# Reading a nanobody interface, edit by edit

An alanine closes the target chain, and in the starting model its backbone hydrogen-bonds to the binder's CDR2 loop. The target is a DUF1203 domain-containing protein from Pseudomonadota, possibly just one domain of it, and the binder is a nanobody. Every structure here is predicted, and every effect is a computed judgment of the interface rather than a measurement.

Target: MDVINLLPEALRIRLISLRAFDASGEMIDADLAEGEALAPLIERFLANPDVAYLHAHYAKYGCYAARIERA

Starting nanobody: QVQLVESGGGLVQAGDSLRLSCAASGRTDSITIMAWFRQAPGKEREFVAAINLKRGIIYYADSVRGRFTISKDNAKNTVNLRMNSLKSEDTAIYYCAAADSWEGFAVLNPDEYDYWGQGTQVTVSS

Structure prediction before any mutation:
């Protein structure tokens, strides 16, 4: 990801794929969200005690955006 | 009305560890997100890590995943960034940032942050 990292790309990649993983690294849930829906989805996934971390990717290009964890 | 002060920067060697701190003062009870960004010479400012102080959710950029840890000091309005296994690519000015409210996905975008510190230099040699 780049330009702000790539002006046309930044405008087009607002849809985020979230994948939830257990402590062993197996994916146990996944969904898509954008805008205001993303924060509630993150919270819903992290409310599941089997989930150890999330990976967020920009849906169109699959580029990794962030790792997300409980504090 | 919120001031952020970074500390802990310095010159270290590759493989070393360093701990940055960001102290928030002023009207800090409205702050929901604190984050670290960095800017290397000739590059644009990039997201490093963030913590949602209200919900306890932590975000890491891929480039620092597994090496850096963000945490909050509950006794203070201070957020820390522990940086392990430092590489020359980590050389940058590190900025603390904070936002009063968070709606939607804001953590990666510097334009969504209301308050910024002056920055602290981290230099990782060879």
């Amino acid at each position: 990801m780049d330009v702000i990292n790539l002006l046309p790309e930044a405008l087009r990649i607002r849809l985020i794929s979230l994948r939830a993983f257990d402590a062993s690294g197996e994916m146990i849930d996944a969904d898509l969200a954008e805008g205001e829906a993303l924060a509630p989805l993150i919270e819903r996934f992290l409310a599941n005690p089997d989930v150890a971390y999330l990976h967020a990717h920009y849906a169109k290009y699959g580029c990794y955006a962030a790792r997300i964890e409980r504090a | 009305q919120v001031q952020l002060v970074e500390s802990g920067g310095g010159l270290v060697q590759a493989g070393d560890s360093l701990r940055l701190s960001c102290a928030a003062s002023g009207r800090t009870d409205s702050i929901t997100i604190m984050a670290w960004f960095r800017q290397a010479p000739g590059k644009e400012r990039e997201f490093v890590a963030a913590i949602n102080l209200k919900r306890g959710i932590i975000y890491y950029a891929d480039s620092v995943r597994g090496r850096f840890t963000i945490s909050k000091d509950n006794a203070k309005n201070t957020v820390n960034l522990r940086m392990n296994s430092l590489k020359s690519e980590d050389t940058a000015i590190y900025y603390c940032a904070a936002a009063d409210s968070w709606e939607g996905f804001a953590v990666l975008n510097p334009d969504e942050y209301d308050y910024w510190g002056q920055g602290t230099q981290v230099t990782v040699s060879s």

Numbering runs sequentially along each chain, without an antibody scheme. Edits always belong to the binder. Each round modifies the current lead, the best design so far, and its edits are discarded unless that lead changes.

At the start, binder CDR2 runs beside the target strand ending at A71, and binder R55 forms a salt bridge with target E43. CDR3 meets the helix carrying target L38 and A39.

## Round 1

Problem: CDR2's I57 packs against target I42 and L46, while CDR3's G104 only grazes target G35 and A39. What does I57N/G104Y do?

Solution: The predicted loss is large, and no binding pose is reliable. Asparagine may suit the hydrophobic patch poorly, or tyrosine may crowd the helix.

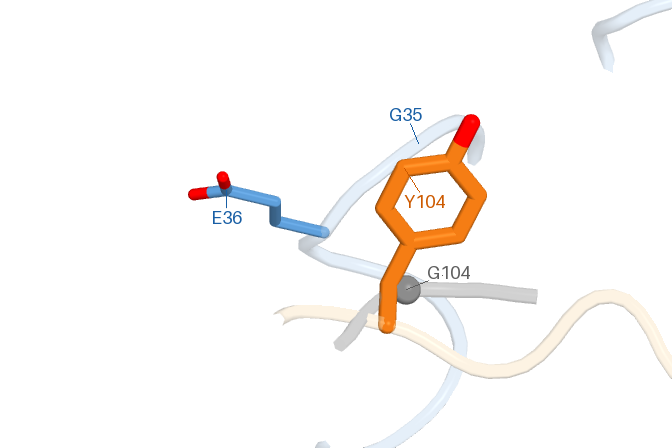
G104Y near target G35 and E36, with the old side chain gray, the new one orange and target residues blue. Each close-up shows one of several predicted models, with close polar atoms joined by dashes; only those that persist from model to model count as bonds in the text.

## Round 2

Problem: In CDR3, F105 rests on target L38, and L108 brushes target Y58, A65 and A66. How does F105L/L108P fare?

Solution: It underperforms in silico, with an uncertain pose. Proline could distort the loop, though the leucine's effect cannot be separated out.

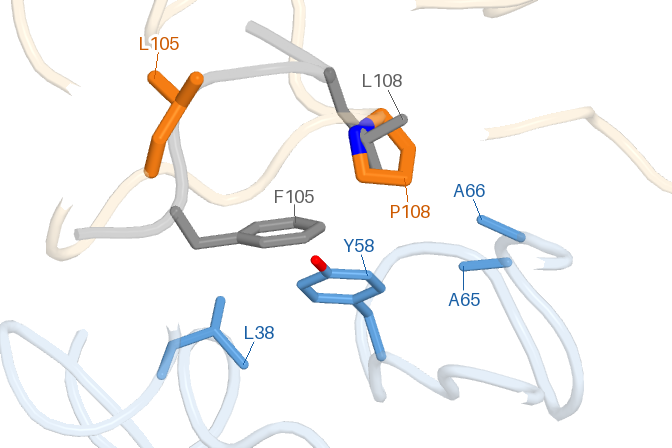
F105L/L108P with target L38, Y58, A65 and A66.

## Round 3

Problem: CDR2's I58 shares a backbone hydrogen bond with target E69 and packs on target A71. Its neighbor Y59 leans on target I68. What follows from I58M/Y59Q?

Solution: Predicted affinity is much lower, and the model cannot place the binder confidently. Two flexible side chains may support the strand pairing less well.

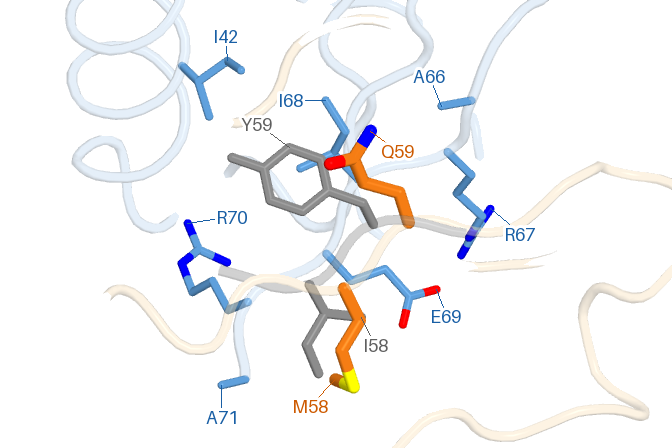
I58M/Y59Q beside the target strand from A66 to A71.

## Round 4

Problem: Binder I58 lies along target E69 and A71, and binder G104 hardly reaches target G35 and A39. What about I58Q/G104W?

Solution: The pair comes out far behind in the prediction, without a dependable pose. Either lost hydrophobic packing at 58 or excess bulk at 104 could be responsible.

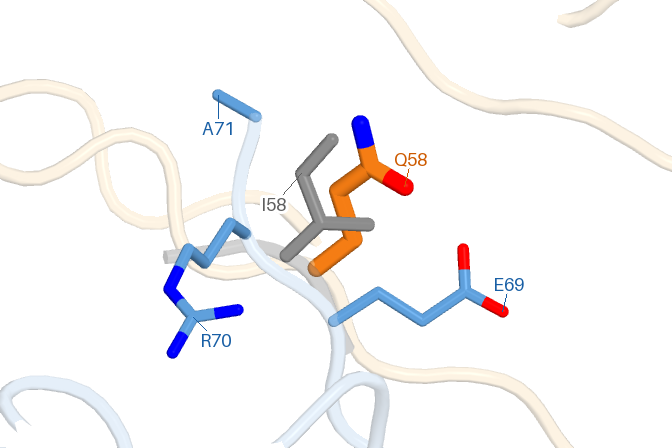
I58Q with target E69, R70 and A71.

## Round 5

Problem: Binder Y59 covers target I68. What is the effect of Y59S alone?

Solution: A large predicted loss follows, and the pose becomes uncertain. Serine probably offers too little nonpolar surface to cover the isoleucine.

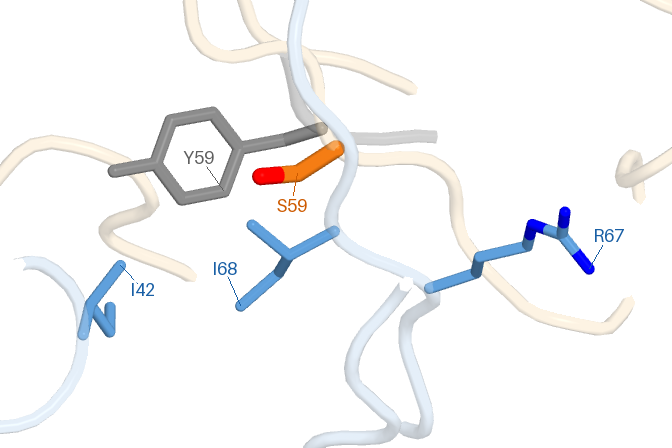
Y59S with target I42, R67 and I68.

## Round 6

Problem: Binder I57 sits against I42 and L46 on the target helix. How does I57Y compare?

Solution: It underperforms badly in silico and yields no trustworthy pose. The aromatic ring is plausibly too large for the space between helix and strand.

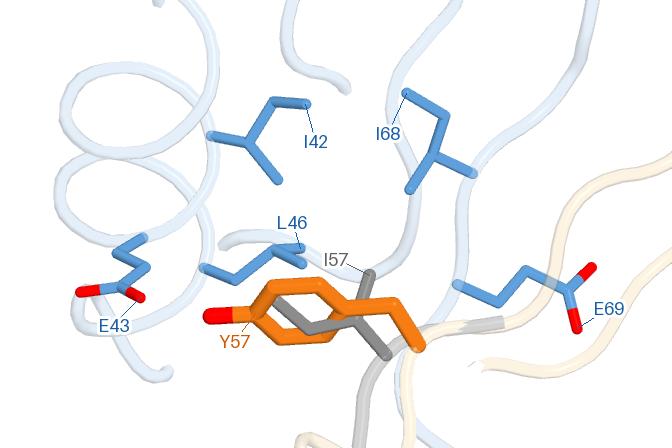
I57Y among target I42, E43, L46 and I68.

## Round 7

Problem: CDR2's G56 makes a backbone hydrogen bond with target A71, and binder F105 touches target L38. What does G56A/F105W bring?

Solution: The prediction is essentially unchanged, so the current lead stays. Alanine keeps the backbone bond. Tryptophan packs on target I16, L38, A56, Y58, Y64 and A66 and hydrogen-bonds to Y58. These added contacts do not explain the tie, though the edits might offset each other.

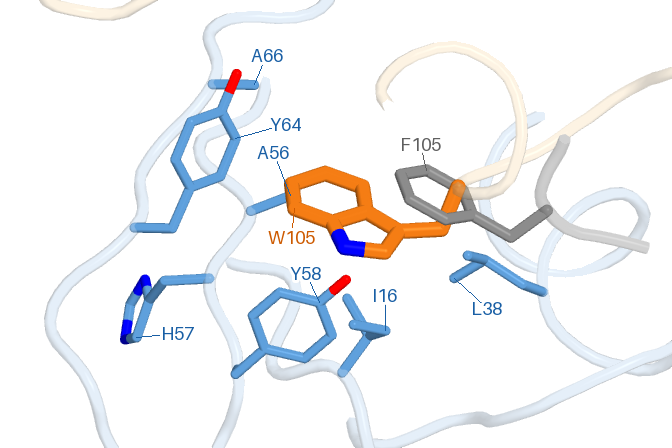
F105W with target I16, L38, Y58, Y64 and A66.

## Round 8

Problem: Binder G56 pairs with the backbone of target A71, and binder L108 lightly touches target Y58, A65 and A66. Where does G56I/L108N land?

Solution: It lands far behind in the prediction, with no settled pose. A branched residue may strain the CDR2 turn, and asparagine may be too polar for its neighbors.

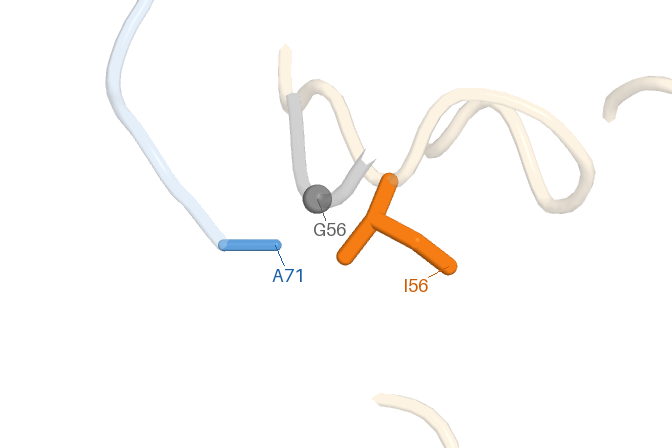
G56I beside target A71.

## Round 9

Problem: Binder G104 makes only glancing contact with target G35 and A39. What happens with G104P?

Solution: The predicted gain is large, and this design becomes the current lead. Proline packs on target L38, A39 and I42, and its backbone hydrogen-bonds to target Y58. Binder D62, V107 and L108 gain packing on target A65, Y58 and Y61, respectively. Binder R55 loses packing on target E43, and F105 leaves target L38. The compact ring likely fills a hydrophobic recess while stiffening CDR3.

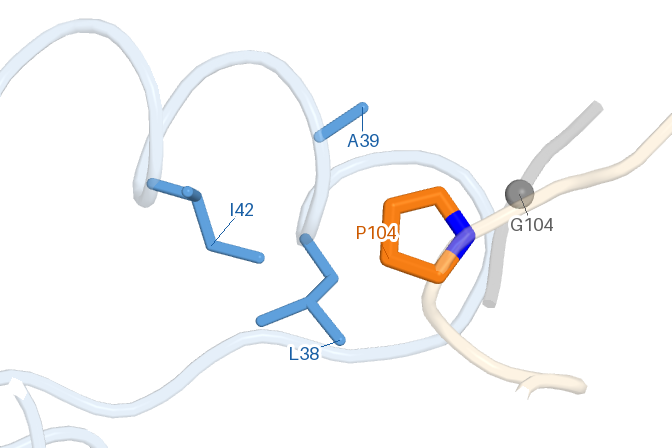
G104P with target L38, A39 and I42, the old binder laid onto the new pose.

## Round 10

Problem: Binder I58 contacts target E69 and A71, and binder Y59 contacts target I68. How does I58L/Y59F perform?

Solution: Predicted affinity is lower. Leucine keeps the backbone bond and packs on target E69, R70 and A71, while phenylalanine touches target I42 and I68. However, binder P104 and V107 lose their hydrogen bond and packing, respectively, with target Y58, and F105 leaves target G35. The extra CDR2 contact may come at CDR3's expense.

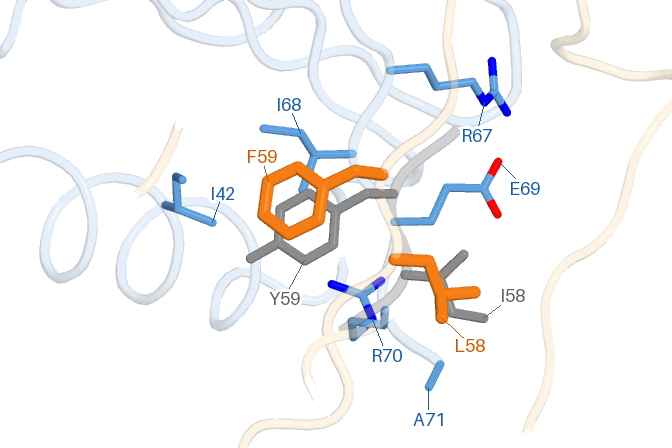
I58L/Y59F with target I42 and the strand from R67 to A71.

## Round 11

Problem: CDR2's I51 just reaches target A71, whose backbone bonds to binder G56. What results from I51S/G56R?

Solution: The variant underperforms by a wide margin in silico. Arginine preserves the backbone bond, but serine makes no stable target contact. Binder P104, V107 and L108 lose packing on target I42, Y58 and Y61, respectively. Perhaps a disturbed CDR2 shifts the whole binder.

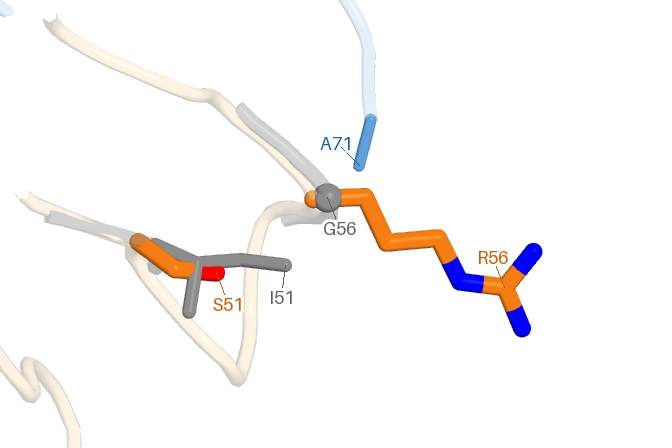
I51S/G56R near target A71.

## Round 12

Problem: Binder P104 packs on target L38, A39 and I42 and bonds to target Y58. Binder F105 now lies against target R14, I16 and G35. What does P104M/F105Y do?

Solution: It brings a large predicted loss and no credible pose. Losing proline's shape and rigidity is a reasonable suspect, although tyrosine may contribute.

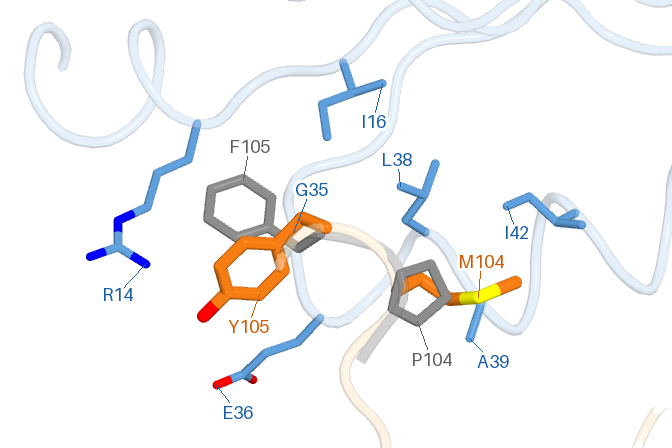
P104M/F105Y with target R14, I16, G35, L38, A39 and I42.

## Round 13

Problem: Binder L108 packs among target Y58, Y61 and Y64. What is expected of L108F?

Solution: Predicted affinity is far lower, and the pose is unresolved. Aromatic neighbors often suit phenylalanine, but the ring may not fit with the loop as this design holds it.

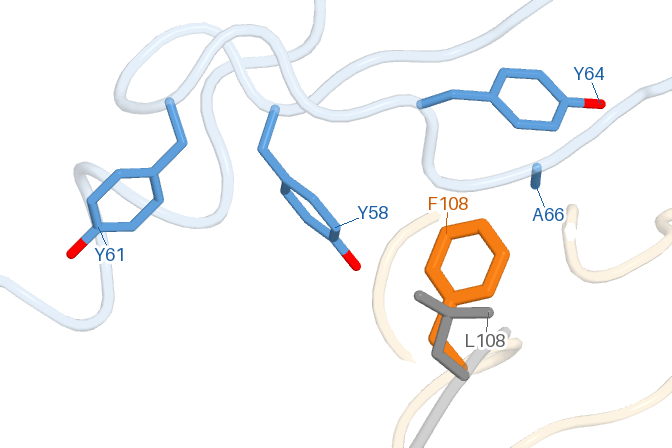
L108F with target Y58, Y61, Y64 and A66.

## Round 14

Problem: Binder I58 lies against target E69 and A71, and binder Y59 against target I68. How does I58K/Y59D turn out?

Solution: It comes out far behind in the prediction, lacking a reliable pose. Burying aspartate against an isoleucine would be costly, and any attraction between lysine and target E69 appears not to compensate.

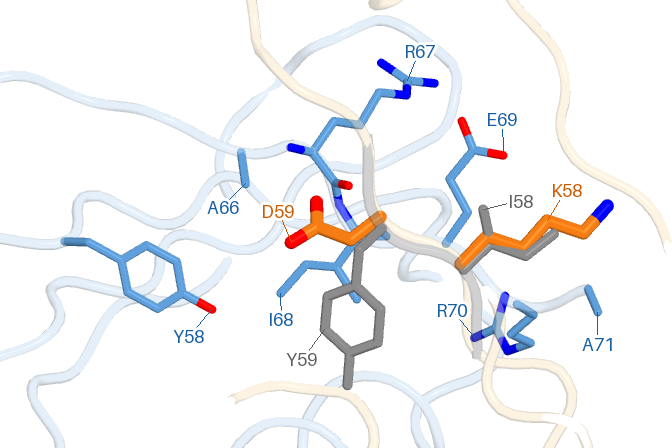
I58K/Y59D, laid onto the earlier pose, beside target A66 to A71.

## Round 15

Problem: Binder Y59 packs on target I68, and binder F105 on target R14, I16 and G35. What comes of Y59T/F105Q?

Solution: The pair outperforms in silico and becomes the current lead. Threonine keeps the I68 contact, and glutamine packs on target G35 and L38. Binder R55 regains packing on target E43, while W102 adds target A39 and I42. Smaller side chains may let the binder settle against the helix, with threonine's methyl group supplying cover that serine lacks. Neither edit can be credited alone.

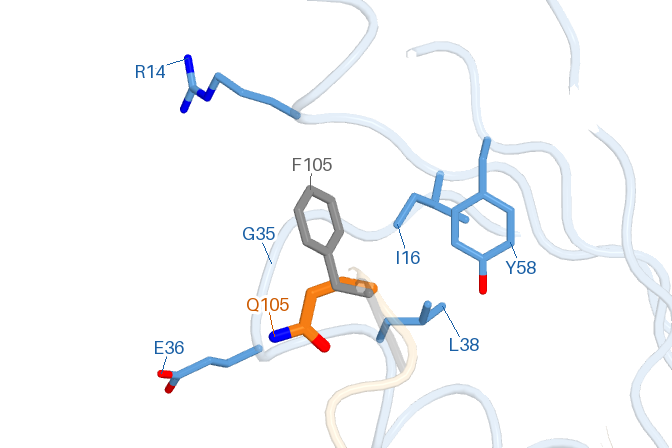
F105Q with target R14, I16, G35 and L38.

## Round 16

Problem: Binder I57 bridges target I42 and L46. What does its isomer do in I57L?

Solution: A large predicted loss results. Leucine retains target L46 but misses I42, and binder W102 loses packing on target E43. Together with the tyrosine result, this suggests that the site needs isoleucine's particular shape as well as its hydrophobicity.

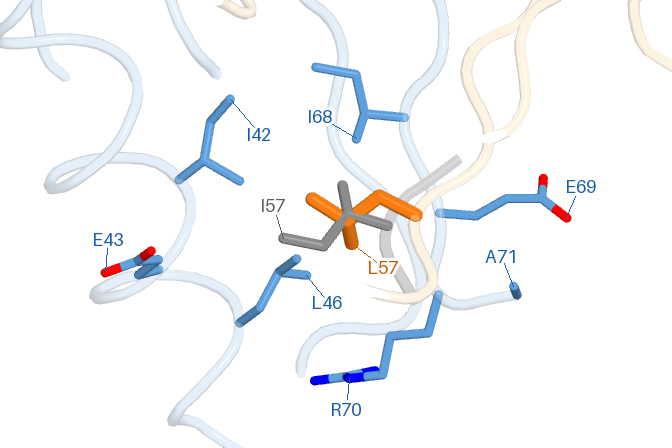
I57L among target I42, E43, L46 and I68.

## Round 17

Problem: Binder I58 bonds to target E69 and packs on target A71, while binder L108 sits among target Y58, Y61 and Y64. What is the outcome of I58L/L108F?

Solution: Predicted affinity is higher, making this the current lead. Leucine keeps the backbone bond and packs on target E69, R70 and A71. Phenylalanine holds the tyrosine contacts and adds target A66. Both edits appeared earlier in designs that fell behind, so context matters. Binder T59 and Q105 may make room for them, or the two edits may help each other.

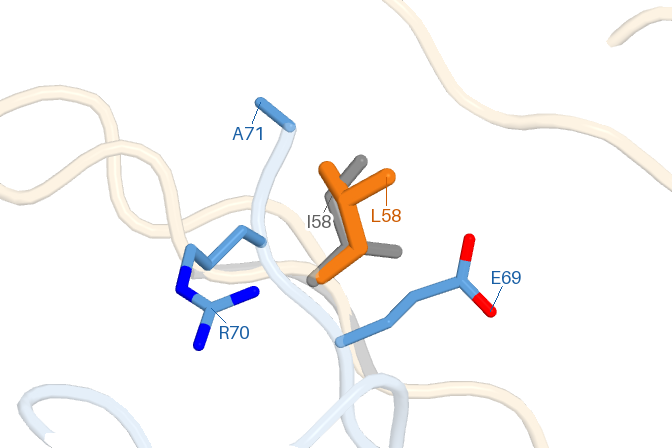
I58L with target E69, R70 and A71.

## The best design

The best design carries I58L/Y59T/G104P/F105Q/L108F. It comes out far ahead of the start in the prediction, with a confidently modelled interface.

Final nanobody: QVQLVESGGGLVQAGDSLRLSCAASGRTDSITIMAWFRQAPGKEREFVAAINLKRGILTYADSVRGRFTISKDNAKNTVNLRMNSLKSEDTAIYYCAAADSWEPQAVFNPDEYDYWGQGTQVTVSS

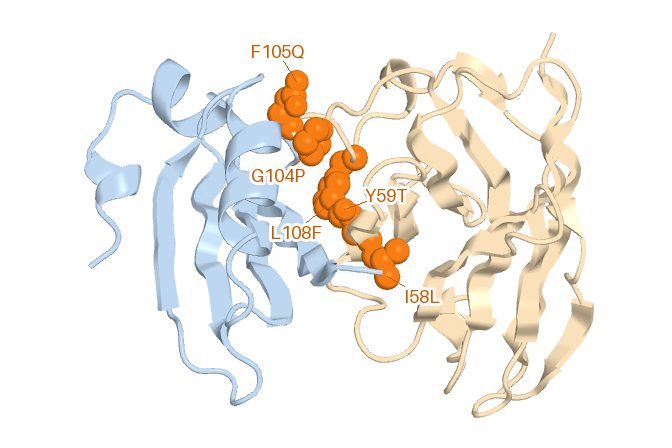
The final complex, target pale blue and binder pale orange, with side chains that differ from the start as orange spheres.

## What this target wants

The predictions favor a binder that pairs with the target's last strand. Binder G56, L58, Y60 and D62 make backbone hydrogen bonds with target A71, E69, R67 and A65, respectively, and binder R55 forms a salt bridge with target E43.

Against the target helix, they favor isoleucine at binder 57 and compact, rigid proline at 104, supported by W102. Binder 59 seems to need some nonpolar cover for target I68. Threonine serves when paired with glutamine at 105, a position that need not be aromatic. Binder 58 and 108 suit hydrophobic side chains, with leucine and phenylalanine favored only together and alongside T59 and Q105.

The clearest things to avoid are leucine or tyrosine at 57 and serine at 59. The predictions also disfavor designs with large residues at 56 or 104, polar or charged ones at 58, or aspartate at 59, though those come only from paired edits.